# Minibinder variants against an Agaricomycetes ferroxidase

Target, a ferroxidase from Agaricomycetes: MLSSTLRPLARCTLNSTRRISLRACLPTRTHRTSTNPRLLLPRRTFATPPPQVNESDMTMHEYHAESDQAMEDLMETLEELVDESEESDYEVEYHAGVLTLKVGENGTYVINKQPPNKQIWLSSPKSGPKRYDFHKESGRWRYSRDGQTIDDLLSEELSDIFNQPVVIDVGGL

Starting binder: QDELDEAAFQILMYLQTGDYEQAKIAFEKARPLILKGLESGEIEEVYKYFTPSQVQILKRFIRENQ

Co-folded model of the target and the binder:
């Protein structure tokens, strides 16, 4: 038996339309990323650009679809992680768009949907508060300042907290 | 306004995790900006980027610490 990968391709060739699981959910793919046109900055004044707002090509309906999927994926992954840890003071809850992960002495993560900005917000006890935008080109939620994905940040921090490899995957191409 | 939005965001997020010391530090760093925003009404434009419950939390904290 060849490596357990035996069934991967039974359908891919014939039925490229199916996949509720992915691509078909994105009605339009714009490659326009949230670009901050900082090139206008004046010299020595403290004029900063306005807060980066989400681009108009993502509707509120699309935002909820993508963010609900991300939160569901997070909750599922974190639930399993907490259960496997068998730590009695670790727990995860998800209510009304707010996910709370308690990790004992390491503190508390809060991850919530932020519909007014079409963002996901994170409060990390290790790295502080961050705001994430959905980037349609990659299907990822990226930090507005440096482009790091929420996946990478959480994978990194939770691997340290749980003292084992943790992979967070809340979307992607 | 960008700086005011960031100050409100930082304060709120520290409050969500119960880190009141950091929330107060963030408020003190931005106190002149926040008080100016209250006086000018600019803070009401910032509140549009927050949910009603988040605005209530922010308003209570600011009232208690100004």

All structures, and all gains, losses and neutral effects, are computed estimates rather than measurements.

## Ala8Leu/Ser40Thr

Neither Ala8, in the binder's first helix, nor Ser40, in its second, made steady contact with the target. Changing both was predicted to boost binding, and the variant became the parent sequence. Leu8 and Thr40 also stayed out of the interface, so the contacts did not explain the gain.

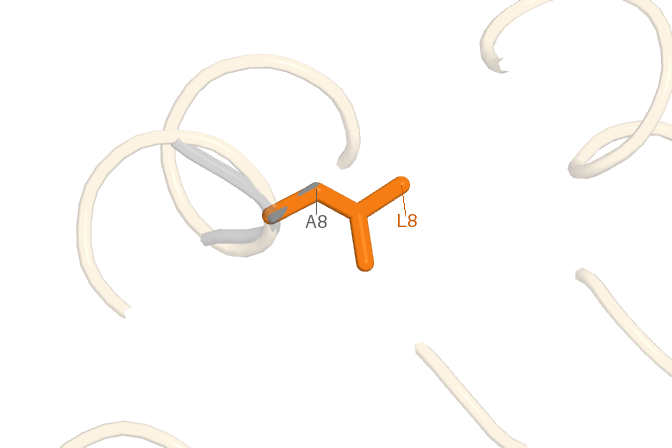
Ala8Leu, in the close-up colours of gray for the old side chain, orange for the new and blue for target residues, none of which is near enough to appear here. Here and below, any dashes link polar atoms that lie close in one sampled model; the text follows the consensus of the predictions, so the two can differ.

## Leu12Glu/Met13Phe

In the binder's first helix, Leu12 grazed target Trp121, while Met13 lay against target Trp121, Leu122, Ser123 and Pro129. Predicted binding was much weaker for this variant. Phe13 kept those partners and added target Asn112, and Glu12 still only brushed Trp121, but binder Tyr49 lost its backbone hydrogen bond to target Gln114. A rigid ring may have fitted less well than flexible methionine, or a carboxylate may have been unfavorable beside the tryptophan.

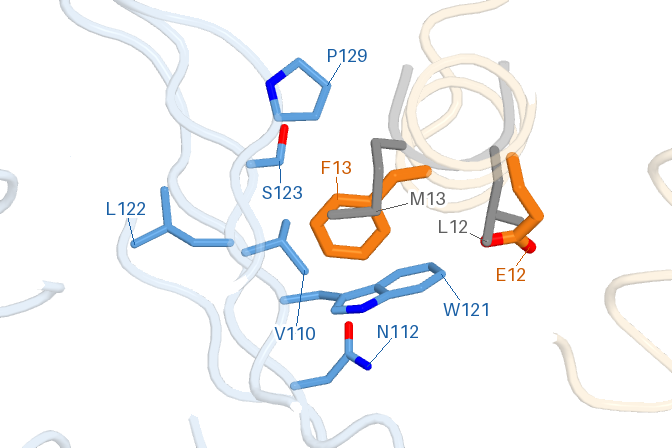
Met13Phe and Leu12Glu with target Val110, Asn112, Trp121, Leu122, Ser123 and Pro129.

## Phe9Ile/Gln16Arg

Binder Phe9 rested on target Trp121, Pro129, Lys130 and Arg131, and Gln16, further along the helix, skimmed target Val110 and Asn112. The changes were predicted to diminish binding sharply. Ile9 retained only Trp121 and Arg131, and Arg16 made only glancing contacts. The binder shifted, its Met13 and Tyr14 left Pro129, and its Tyr49 lost the bond to target Gln114. The shorter, branched isoleucine probably could not cover the same surface, though the arginine may have contributed.

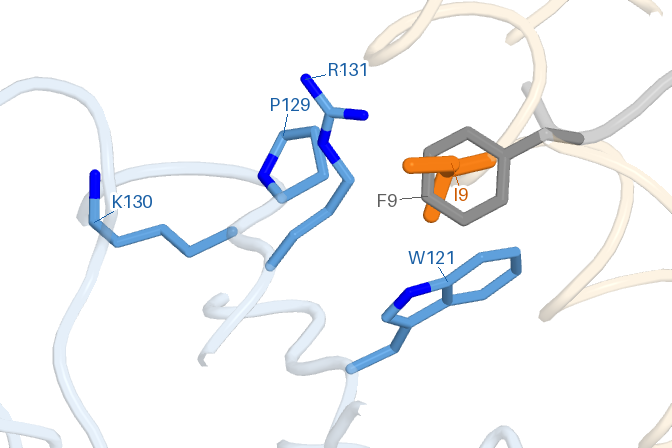
Phe9Ile with target Trp121, Pro129, Lys130 and Arg131.

## Gln10Glu/Thr17Gly

On the binder's first helix, Gln10 leaned on target Pro129 and Thr17 on target Val110. Predicted binding was improved, and both changes entered the parent sequence. Glu10 touched Pro129 only lightly, Gly17 sat just within reach of target Thr108, Val110 and Ser123, and the backbone of binder Met13 gained a hydrogen bond to Ser123. Removing the threonine side chain may have let the helix settle closer, although neither change was tested alone.

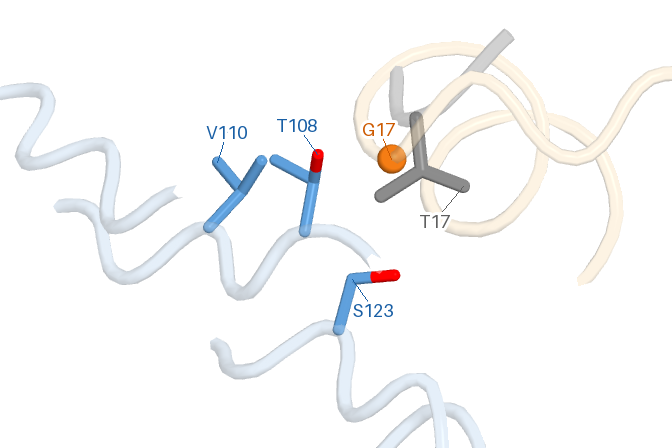
Thr17Gly with target Thr108, Val110 and Ser123.

## Phe9Asp/Phe50Gln

Binder Phe9 covered target Trp121 and the stretch from Pro129 to Arg131, and Phe50, in a binder loop, also met Trp121. With both replaced, predicted binding was greatly reduced. The variant could not be placed reliably on the target, so its contacts were unknown. Exchanging aromatic rings for polar groups likely removed much of the nonpolar packing around the tryptophan.

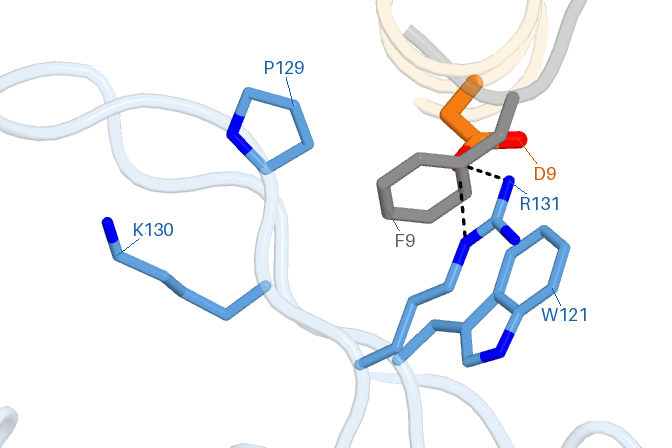
Phe9Asp with target Trp121, Pro129, Lys130 and Arg131.

## Phe9Met/Met13Leu

Binder Phe9 and Met13, a helical turn apart, shared target Trp121 and Pro129, and the Met13 backbone bonded to target Ser123. This pair of changes was predicted to diminish binding severely. Met9 kept the phenylalanine's partners, but Leu13 lost Pro129 and the hydrogen bond while reaching target Val110 and Asn112. In the shifted complex, binder Glu6 lost its salt bridge to target Arg131, and binder Tyr14 moved from Pro129 to target Thr108. Both new residues were hydrophobic, which suggested that shape mattered as well.

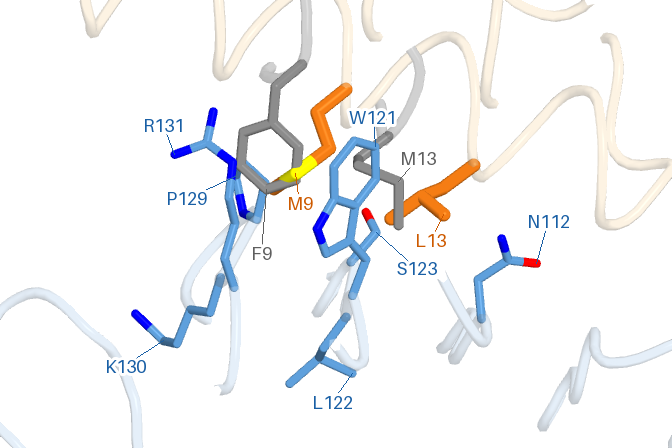
Met13Leu and Phe9Met with target Asn112, Trp121, Leu122, Ser123, Pro129, Lys130 and Arg131.

## Leu12Val/Lys59Arg

Binder Leu12 lay against target Trp121, whereas Lys59, in the fourth helix, had no steady partner on the target. Predicted binding was essentially unchanged, and the parent sequence was kept. Val12 made lighter contact with Trp121, Arg59 remained outside the interface, and binder Gln16 gained a hydrogen bond to target Asn112. Position 12 appeared to tolerate a smaller nonpolar side chain.

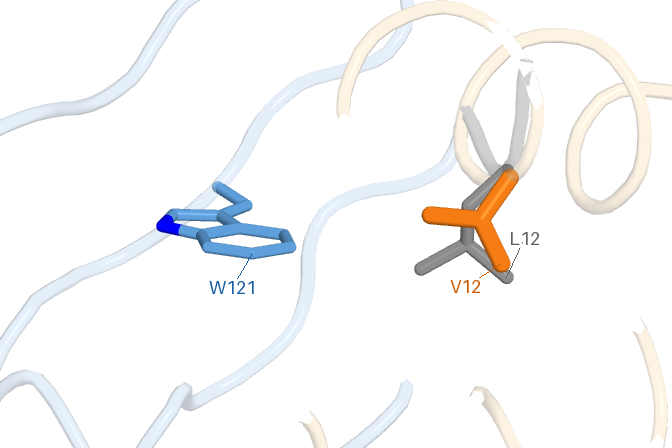
Leu12Val beside target Trp121, with the old binder superimposed on the new pose.

## Met13Leu/Phe50Met

Binder Met13 spanned target Trp121, Leu122, Ser123 and Pro129, and Phe50 contacted Trp121 from its loop. Predicted binding was far weaker after these changes. The binder moved, and Leu13 kept the backbone bond to Ser123 but packed only against Trp121 and Pro129. Met50 left the tryptophan for faint contact with target Gln114 and Pro116. Thinner packing at either position could have accounted for the loss.

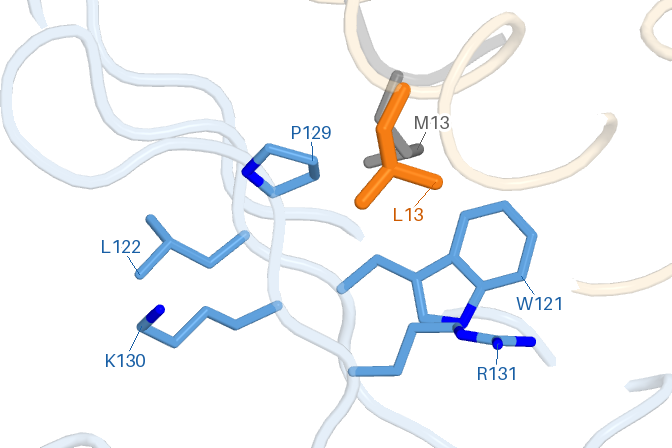
Met13Leu near target Trp121, Leu122, Pro129, Lys130 and Arg131, with the old binder superimposed on the new pose.

## Glu6Gln/Phe9Tyr/Met13Thr/Gln16Met

These changes ran along the binder's first helix, where Glu6 formed salt bridges with target Arg131 and Arg145, Phe9 and Met13 lay over target Trp121 and Pro129, and Gln16 met target Val110. Together they were predicted to diminish binding greatly. No dependable arrangement of the complex emerged. Losing the charge at position 6 and the long nonpolar side chain at 13 were plausible causes, but no single change could be blamed.

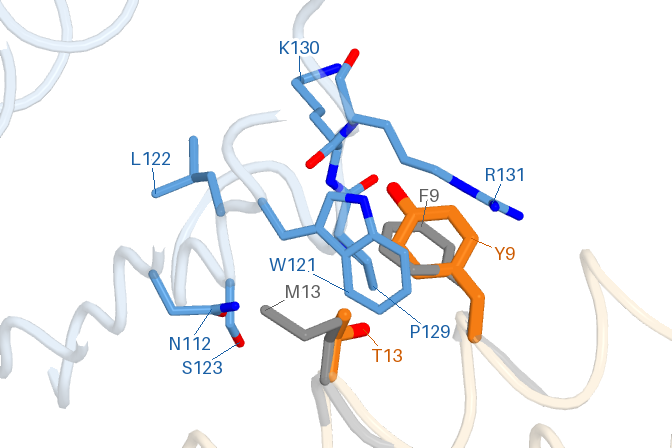
Phe9Tyr and Met13Thr near target Asn112, Trp121, Leu122, Ser123, Pro129, Lys130 and Arg131, with the variant overlaid on the earlier design's pose.

## Glu6Asp/Leu12Phe

Binder Glu6 paired with target Arg131 and Arg145, and Leu12 sat against target Trp121. Predicted binding was reduced. Asp6 held on to Arg131 but not Arg145, while Phe12 still contacted Trp121. New contacts from binder Gln16 to target Asn112 and from binder Tyr49 to target Asn117 did not compensate. Aspartate, one methylene shorter than glutamate, was probably unable to reach both arginines, though the bulkier Phe12 may also have had a cost.

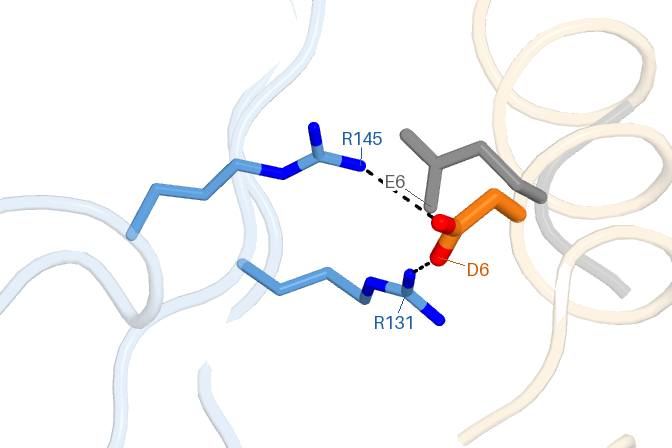
Glu6Asp with target Arg131 and Arg145.

## Asp2Pro/Tyr49Asn/Lys59Arg/Phe61Tyr

Of these binder residues, only Tyr49 in the third helix had a steady target contact, a backbone hydrogen bond to Gln114. Predicted binding was stronger, and the variant became the parent sequence. Asn49 preserved the bond, which did not need the tyrosine ring, and Pro2, Arg59 and Tyr61 made no steady target contacts. The contacts offered no explanation for the gain, which may have come from effects within the binder.

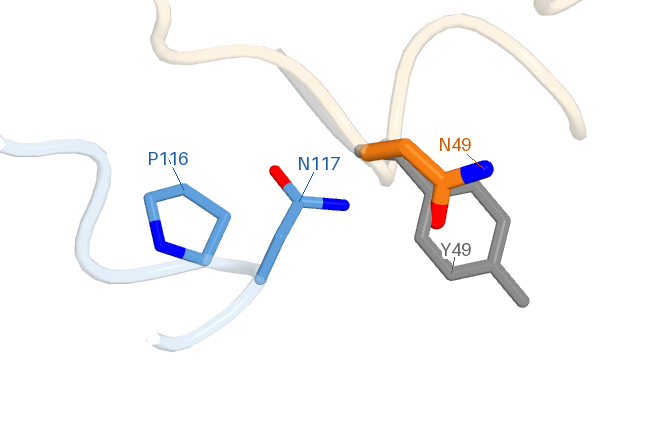
Tyr49Asn with target Pro116 and Asn117.

## Asp5Glu/Phe9Tyr/Leu12Phe/Asn49Asp

In the parent sequence, Asp5 formed a salt bridge with target Arg131, Phe9 and Leu12 met target Trp121, and the Asn49 backbone bonded to target Gln114. Predicted binding was markedly reduced. Yet all these interactions survived, and Tyr9 exchanged packing against target Lys130 for a hydrogen bond to its backbone. Binder Gln16 also bonded to target Asn112, while binder Glu10 left target Pro129. Extra bulk around Trp121 may have strained the fit, but the contacts did little to explain so large a drop.

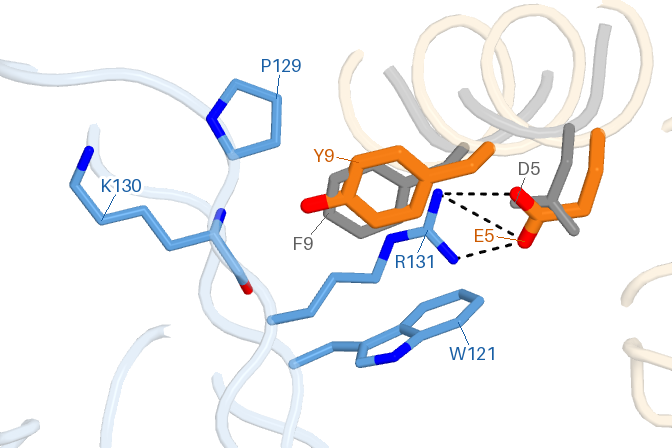
Phe9Tyr and Asp5Glu with target Trp121, Pro129, Lys130 and Arg131.

## Leu12Asn/Met13Ile

Binder Leu12 and Met13 both contacted target Trp121, with Met13 extending to target Leu122, Ser123 and Pro129. The variant's predicted binding was much weaker. Asn12 only grazed Trp121, and Ile13 lost both Pro129 and the backbone bond to Ser123, although binder Gln16 gained contacts with target Val98 and Asn112. Isoleucine, branched near the backbone, probably lacked methionine's reach, and the polar Asn12 may have added to the loss.

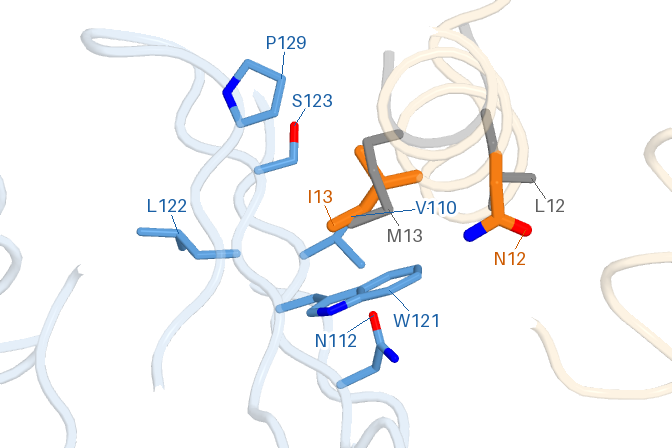
Met13Ile and Leu12Asn with target Val110, Asn112, Trp121, Leu122, Ser123 and Pro129.

## Met13Ile/Tyr14Val

Binder Met13 stretched from target Trp121 to Pro129, and its neighbor Tyr14 lay on the target's loop residue Gly128 and on Pro129. The changes were predicted to diminish binding substantially. Ile13 contacted target Val110, Leu122 and Ser123 but lost Trp121, Pro129 and the backbone bond, and Val14 merely brushed Ser123. With neither residue reaching Pro129, the helix likely lost much of its hold on this part of the target.

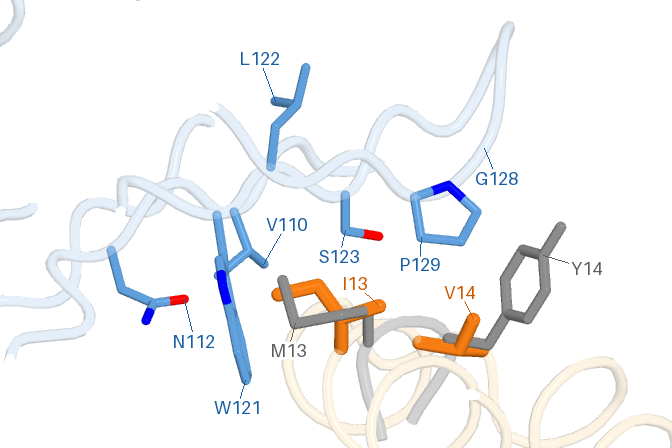
Met13Ile and Tyr14Val with target Val110, Asn112, Trp121, Leu122, Ser123, Gly128 and Pro129.

## Glu10Thr/Lys48Glu

Binder Glu10 rested against target Pro129, and Lys48, in the third helix, just reached target Pro116. Predicted binding was about the same, so the parent sequence stayed in place. Thr10 and Glu48 each touched their respective prolines lightly. Neither original residue had formed a salt bridge with the target, which may be why altering their charges mattered little.

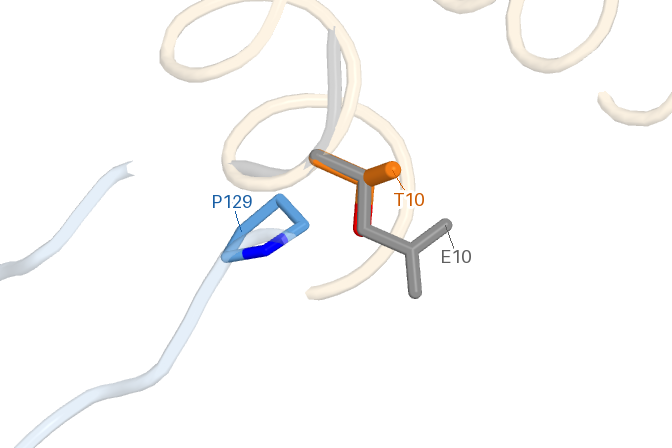
Glu10Thr beside target Pro129, with the old binder superimposed on the new pose.

## Glu10Asp/Gln54Lys

Binder Glu10 contacted target Pro129, and Gln54, in the fourth helix, hydrogen-bonded to target Gln114. Predicted binding was far weaker for this variant. Asp10 kept slight contact with Pro129, while Lys54 lost the hydrogen bond and lay against target Trp121. Since position 10 had tolerated threonine, Gln54Lys was the likelier cause, though it was not tested alone. Unlike glutamine's amide, lysine's charged amine cannot accept a hydrogen bond.

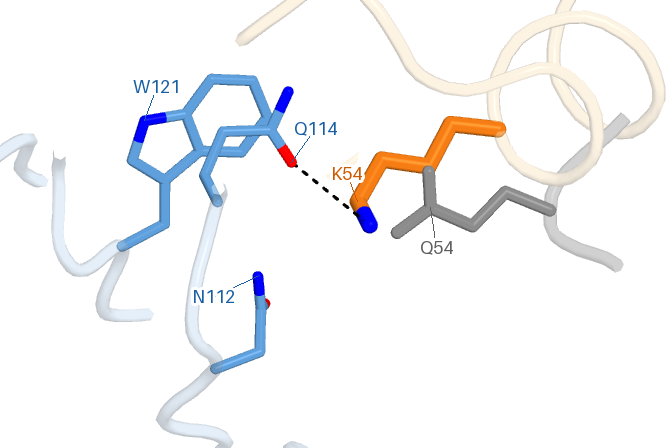
Gln54Lys with target Asn112, Gln114 and Trp121.

## Final design

The best design overall was the last parent sequence: QPELDEALFEILMYLQGGDYEQAKIAFEKARPLILKGLETGEIEEVYKNFTPSQVQILRRYIRENQ

It carried Asp2Pro/Ala8Leu/Gln10Glu/Thr17Gly/Ser40Thr/Tyr49Asn/Lys59Arg/Phe61Tyr. Its predicted binding was much stronger than the starting binder's, and its interface was modelled with confidence.

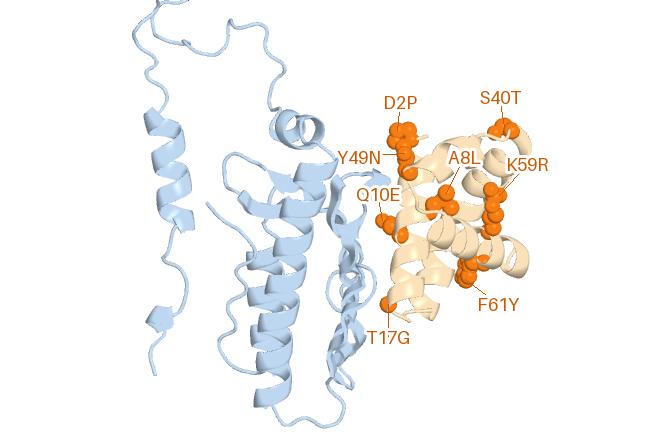
The final complex, with the target in pale blue, the binder in pale orange and side chains that differ from the start as orange spheres.

## What the predictions favored

The predictions favored nonpolar packing across the target's strand residues Trp121 to Ser123 and Pro129 to Arg131, supplied chiefly by the flat ring of binder Phe9 and the long, unbranched Met13. Every variant that replaced either had much weaker predicted binding, even with hydrophobic substitutes, though each also carried other changes. Binder Tyr14 on target Gly128 and Pro129, Phe50 on Trp121, and Thr51 on Pro116 extended this surface. Leucine or valine suited binder position 12, whereas polar or aromatic residues there appeared only in variants predicted to bind less well.

Around this core, the favored binder had Asp5 paired with target Arg131, the longer Glu6 reaching both Arg131 and Arg145, and Gln54 and the backbone of residue 49 bonding to target Gln114. Gly17 accompanied a hydrogen bond from the Met13 backbone to target Ser123. Binder positions 10, 48 and 49 allowed some variety, and some predicted gains came without any new contact. The predictions argued against shortening or neutralizing Glu6, placing lysine at 54, or trading the fitted side chains around target Trp121 and Pro129 for polar or differently shaped ones.